Designing a minibinder for an almond disease resistance protein

The target is a CC-NBS-LRR class disease resistance protein from Prunus dulcis, or possibly one domain of it.

Target sequence: MANLAKLEFAALDLSGDNYLSWVLDAKIHLRANGLGQTIVDENDASPEENAKAMIFLRRHIHEALKSEYVVVDEPLVLWKALGERYDHQRTVTLPRARYE

Starting binder sequence: NDYLEEIEDFLSEYIEDAVEIAKERIDNPEELEKFLQYVLKDIDKIADEQVKDPEERERLKRKFNRKARRRFRKIFQ

Co-folded model of the target and the binder:
């Protein structure tokens, strides 16, 4: 049996230079661990699944980001906050959302 | 066998996820090429870590490197 659940990937850098690579790796690793729904809108993930995903995400982000988001306890909330912070394509894709 | 199919399914999903991200988030060919090179390196790393038979490992690398390049080539068309 392949051991895909133990694959490693780089933590999200504070600069966000590896944001897209990190999104790719985090999504597939969460899915491989049965946690893919925890970062999807309107999911029905259990408290245990959310806790596992939070542990996973915190392990794979820069220490300063862990400190900044220490009170966040839902993986979807953290996921969206990091997207708001680092997804520069959002400015090009949704310019009116930034000004409204 | 079963483990090879599991790895191939994972790599197919990985490539599909990468293509989706590139289509939505990458707007120029230079950035797309950098992202493709990251994906190709990861395919090789996964094959090296998970596939012990050298012939199957190299076949899998060629297959999925070709698939990734083909899919990425079409993104800006």
């Amino acid at each position: 049996m392949a051991n895909l659940a133990k694959l490693e990937f780089a933590a999200l850098d504070l600069s966000g230079d590896n944001y897209l690579s990190w999104v790719l790796d985090a999504k597939i690793h969460l899915r491989a661990n049965g946690l893919g729904q925890t970062i999807v809108d309107e999911n029905d993930a259990s408290p245990e699944e959310n806790a596992k995903a939070m542990i996973f995400l915190r392990r794979h982000i820069h220490e300063a980001l862990k400190s900044e988001y220490v009170v966040v306890d839902e993986p979807l909330v953290l996921w969206k906050a990091l997207g708001e912070r680092y997804d520069h394509q959002r400015t090009v894709t949704l310019p009116r959302a930034r000004y409204e | 066998n079963d483990y090879l199919e599991e790895i191939e399914d994972f790599l197919s999903e990985y490539i599909e996820d990468a293509v989706e991200i590139a289509k939505e988030r990458i707007d120029n060919p230079e950035e797309l090429e950098k992202f493709l090179q990251y994906v190709l390196k990861d395919i090789d790393k996964i094959a090296d870590e998970q596939v012990k038979d050298p012939e199957e490992r190299e076949r899998l690398k060629r297959k999925f490197n070709r698939k990734a390049r083909r899919r990425f080539r079409k993104i800006f068309q």

All structures here, and all verdicts on whether binding rises, falls or holds, are computed rather than measured.

Trial 1. Rate binder Arg25 to Gln: is it predicted to help, hurt or be neutral?

Result: Neutral. Arg25, on the binder's first helix, rests against target Leu20 and forms a salt bridge with target Asp87. Gln keeps only the Leu20 contact, so the bridge appears dispensable. The starting sequence remains the working design.

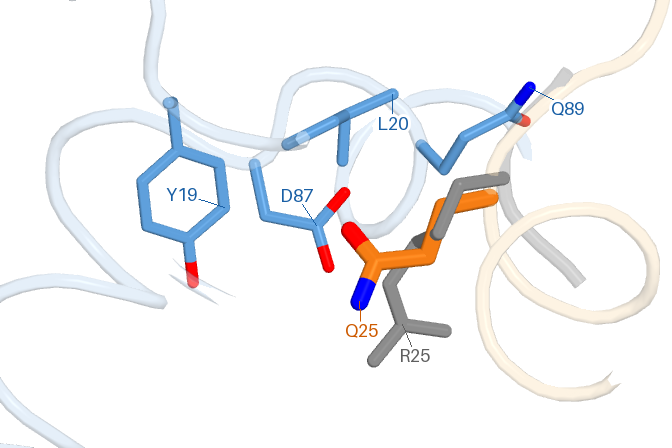
Arg25 to Gln near target Leu20 and Asp87, with the old side chain gray, the new one orange and target residues blue. The close-ups each come from a single predicted structure, whose polar contacts are dashed; the text counts only contacts that most of the models share.

Trial 2. Does binder Lys45 to Ile favour or disfavour predicted binding?

Result: It strongly disfavours binding, and is dropped. Lys45, on the second helix, hydrogen bonds to the backbone of target Glu8. The Ile side chain cannot make that bond, which may contribute, but the variant has no reliable placement on the target to inspect.

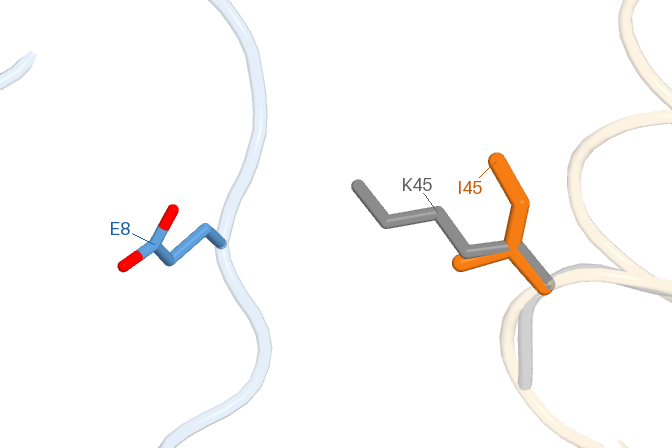
Lys45 to Ile near target Glu8, with the designs superimposed.

Trial 3. Is predicted binding preserved, improved or reduced following binder Tyr38 to Arg?

Result: Greatly reduced, so Tyr stays. From the second helix, Tyr38 lies against target Ser21 and Asp25 and hydrogen bonds to the latter. Arg touches only Ser21, forming no salt bridge despite its charge. Binder Tyr14 gains a hydrogen bond to target Asp25 and binder Glu49 meets target Leu7, but these do not compensate.

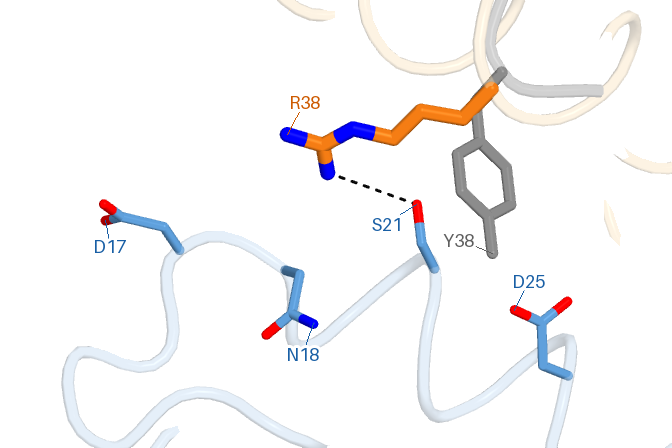
Tyr38 to Arg near target Ser21 and Asp25.

Trial 4. Weaker or stronger in prediction: the binder with Tyr38 to Gln?

Result: Weaker, and not kept. Gln also holds on to target Ser21 and loses target Asp25, which again bonds to binder Tyr14. Polarity alone seems a poor substitute for a ring that packs while positioning a hydroxyl.

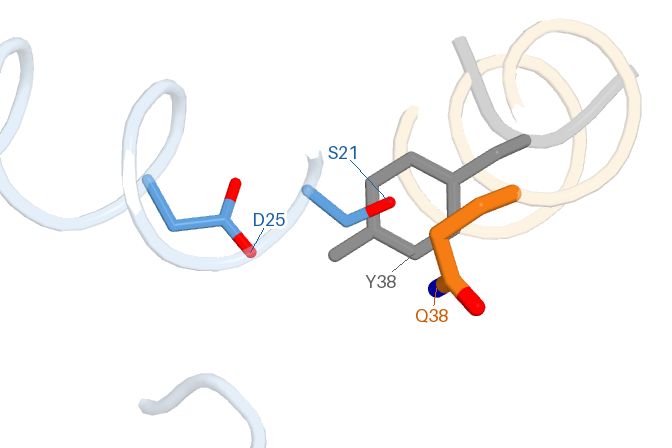
Tyr38 to Gln near target Ser21 and Asp25.

Trial 5. Is binder Asp27 to His expected to help, hurt or be neutral?

Result: Neutral, leaving the working design unchanged. In the loop after the first helix, both Asp and His merely graze target Gln89, so there is probably little to gain or lose.

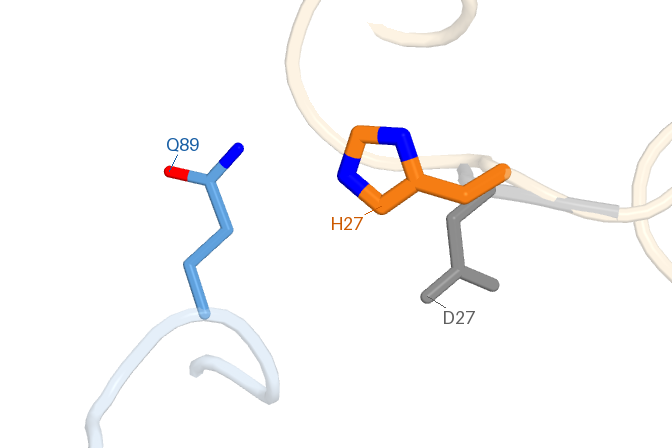
Asp27 to His near target Gln89.

Trial 6. Does binder Tyr14 to Arg favour or disfavour modelled binding?

Result: It disfavours binding, and Tyr is retained. Tyr14, on the first helix, covers target Leu24 and Ile28. Arg touches both and adds a salt bridge to target Asp25, while binder Tyr38 gains contact with Leu24. The added contacts do not explain the decline; perhaps a flat ring suits this hydrophobic patch better than a flexible, charged chain.

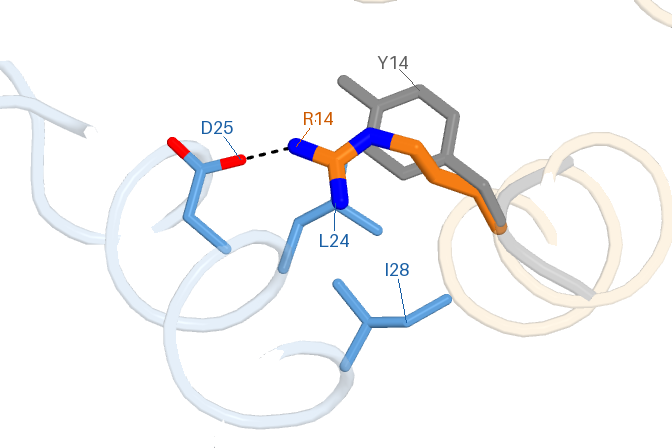
Tyr14 to Arg near target Leu24, Asp25 and Ile28.

Trial 7. Following binder Arg25 to Ile, is computed binding preserved, improved or reduced?

Result: Sharply reduced, and the change is discarded. Arg meets target Leu20 and Asp87, whereas the Ile variant cannot be placed with confidence. Since Gln is tolerated, losing the salt bridge is an unlikely explanation. The site may need a flexible, polar-tipped chain rather than a branched hydrophobic one.

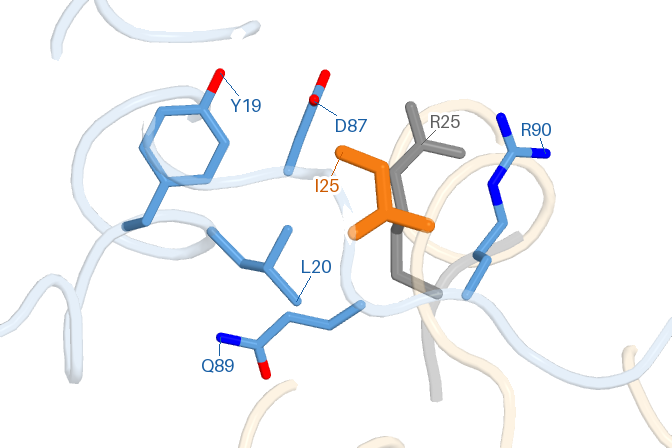
Arg25 to Ile near target Leu20 and Asp87.

Trial 8. Weaker or stronger in the model: the binder with Asp17 to Ile?

Result: Stronger, and this becomes the working design. Asp17, on the first helix, forms a salt bridge with target Arg31. Ile gives that up and nestles against target Leu24, Lys27, Ile28 and Arg31, while binder Ile7 gains contact with target Leu4. Lys and Arg have hydrocarbon stems, so this patch is greasier than its charges suggest, and covering it probably outweighs the bridge.

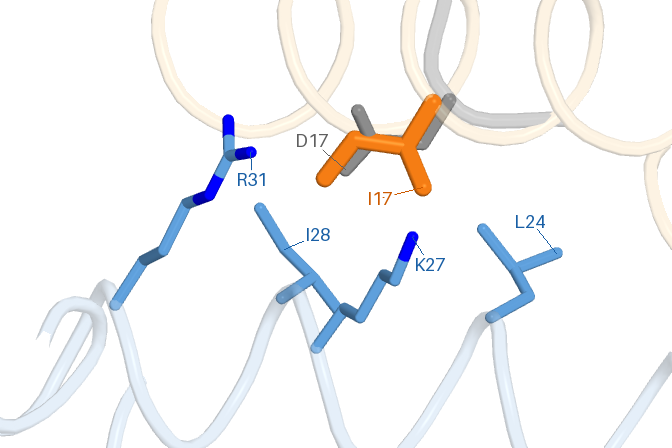
Asp17 to Ile near target Leu24, Lys27, Ile28 and Arg31.

Trial 9. Rate the predicted effect of binder Ala18 to Tyr: helps, hurts or neutral?

Result: It hurts badly, and Ala stays. Ala18, on the first helix, sits against target Leu24. With Tyr, no dependable binding arrangement emerges, suggesting that there is too little room for a ring.

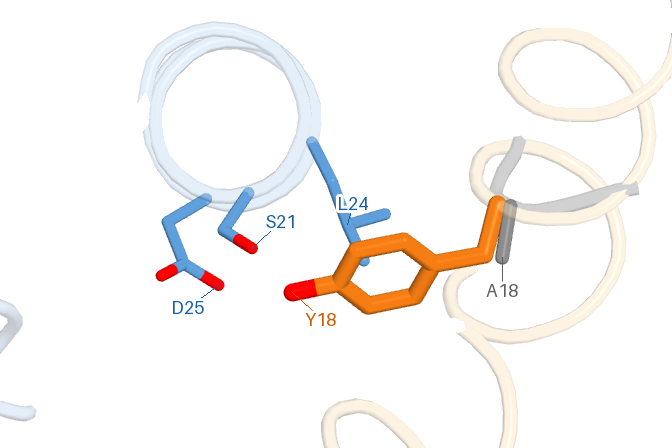
Ala18 to Tyr near target Ser21, Leu24 and Asp25, with the designs superimposed.

Trial 10. With Ile17 in place, does binder Arg25 to Gln favour or disfavour predicted binding?

Result: It does neither, and Arg remains. Besides meeting target Leu20 and Asp87, Arg25 now makes a backbone hydrogen bond with target Gln89 and lies near the like-charged target Arg90. Gln retains only Leu20. Relief from repulsion may offset the lost bonds, or these polar contacts may simply matter little.

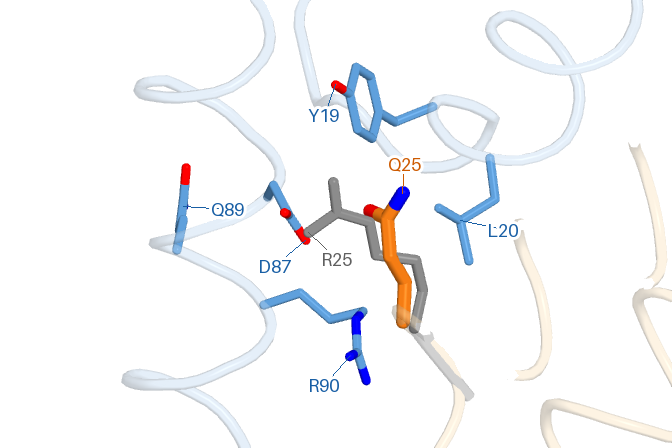
Arg25 to Gln near target Leu20, Asp87, Gln89 and Arg90.

Trial 11. Is modelled binding preserved, improved or reduced following binder Ile21 to Phe?

Result: Greatly reduced, so Ile is kept. Ile21, on the first helix, fits against target Leu20, Val23 and Leu24, while the Phe variant finds no convincing position on the target. Both side chains are hydrophobic, so size and shape are the likely issue.

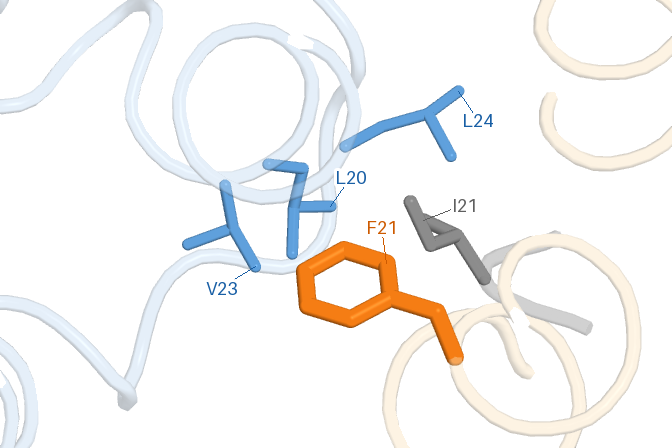
Ile21 to Phe near target Leu20, Val23 and Leu24.

Trial 12. Weaker or stronger in prediction: the binder with Tyr38 to Leu?

Result: Much weaker, and not adopted. In the working design, Tyr38 touches target Ser21, Leu24 and Asp25, hydrogen bonding to Asp25. Leu keeps only Ser21, and binder Phe35 also loses target Leu24. Charged, polar and aliphatic replacements all fall short, suggesting that Tyr's combination of ring and hydroxyl matters.

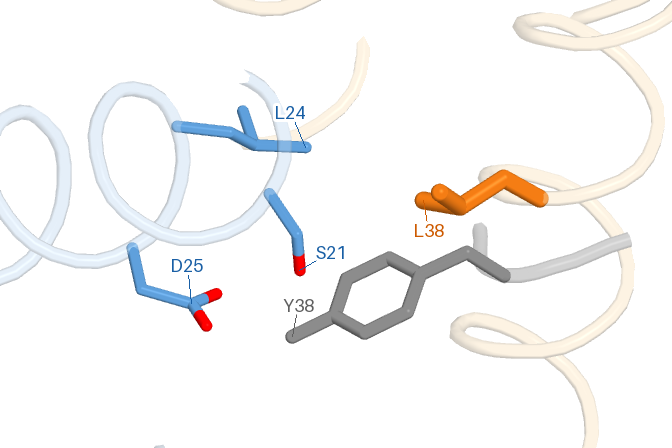
Tyr38 to Leu near target Ser21, Leu24 and Asp25.

Trial 13. Rate binder Asp42 to Asn: is it expected to help, hurt or be neutral?

Result: It helps, and joins Ile17 in the working design. Asp42, on the second helix, puts a negative charge close to target Asp25. Asn, similar in size but uncharged, only brushes that residue, and binder Tyr14 gains a hydrogen bond to it. The benefit plausibly comes from removing repulsion, perhaps aided by the new bond.

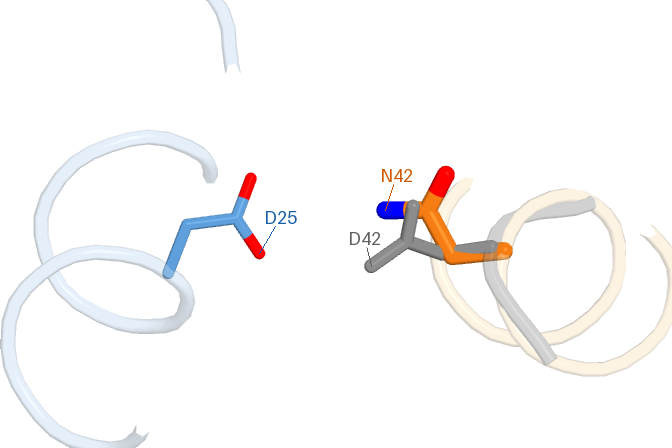
Asp42 to Asn near target Asp25.

Trial 14. Does binder Asp27 to Trp favour or disfavour computed binding?

Result: It does neither, so Asp stays. Neither side chain makes lasting contact with the target from this loop, which probably explains why even a large ring makes little difference.

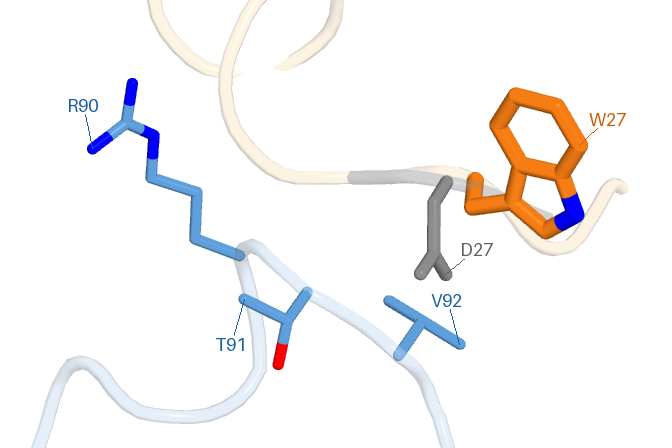
Asp27 to Trp, shown with target Arg90, Thr91 and Val92.

Trial 15. Is predicted binding preserved, improved or reduced following binder Glu13 to Ala?

Result: Preserved, and the working design keeps Glu. On the first helix, Glu13 touches target Ile28 and forms a salt bridge with target Arg31. Ala scarcely reaches either, so this bridge also seems to contribute little.

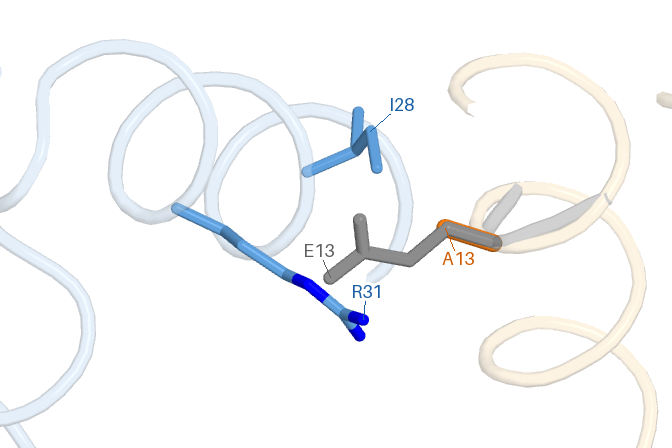
Glu13 to Ala near target Ile28 and Arg31.

Trial 16. Weaker or stronger in the model: the binder with Ile7 to Val?

Result: Neither, and Ile remains. Both branched side chains reach target Leu4 from early in the first helix, so Ile's extra carbon appears unnecessary.

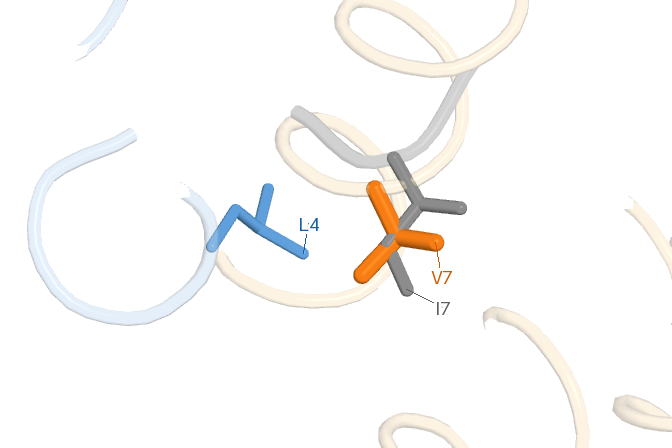
Ile7 to Val near target Leu4.

Trial 17. Is binder Ala18 to Lys predicted to help, hurt or be neutral?

Result: It hurts severely, and is set aside. Ala's contact with target Leu24 disappears, and the binder adopts a different orientation in which Lys only skims target Arg90. As with Tyr, a larger side chain probably cannot fit the original arrangement.

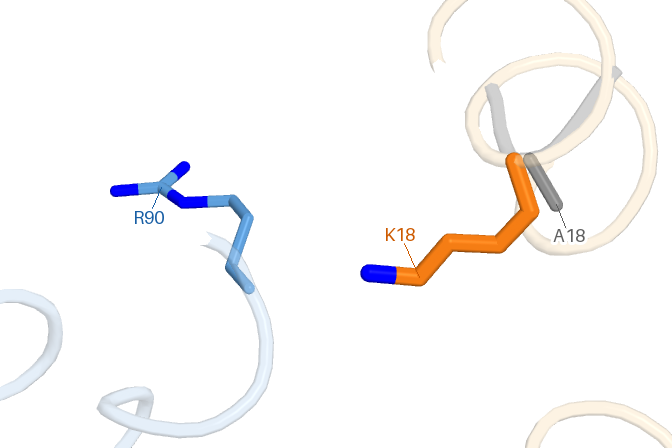
Ala18 to Lys near target Arg90, with the designs superimposed.

The best design overall carries Asp17 to Ile and Asp42 to Asn. It is predicted to bind far better than the starting binder, with a confidently modelled interface.

Final binder sequence: NDYLEEIEDFLSEYIEIAVEIAKERIDNPEELEKFLQYVLKNIDKIADEQVKDPEERERLKRKFNRKARRRFRKIFQ

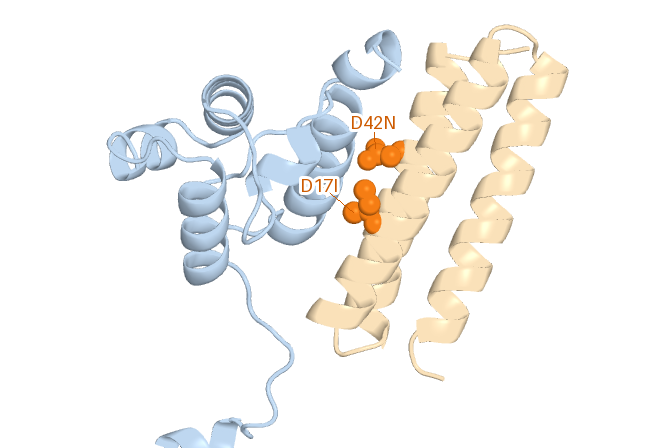
The final complex, with the target pale blue, the binder pale orange and side chains that differ from the start as orange spheres.

The predictions favour a binder that closely covers the hydrophobic helical face formed by target Leu20, Val23, Leu24 and Ile28. On the binder, that means Tyr at 14, hydrophobic Ile at 17, small Ala at 18 and Ile rather than Phe at 21. Binder Phe10, Ile26 and Phe35 add to this cover, and Phe10, Ile46 and Gln50 reach the patch at target Leu4 and Leu7, though these positions are untested.

Around target Asp25, the predictions favour hydrogen bonds from binder Tyr14 and Tyr38, with uncharged Asn at 42. They also prefer Lys to Ile at binder position 45, although its hydrogen bond is not seen in the final model. Salt bridges to target Arg31 and Asp87 appear individually optional, and the binder tolerates Val at 7, Ala at 13, Gln at 25, and His or Trp at 27. The models argue against bulk at binder positions 18 and 21, Ile at 25, replacing Tyr14 or Tyr38, and a negative charge beside target Asp25.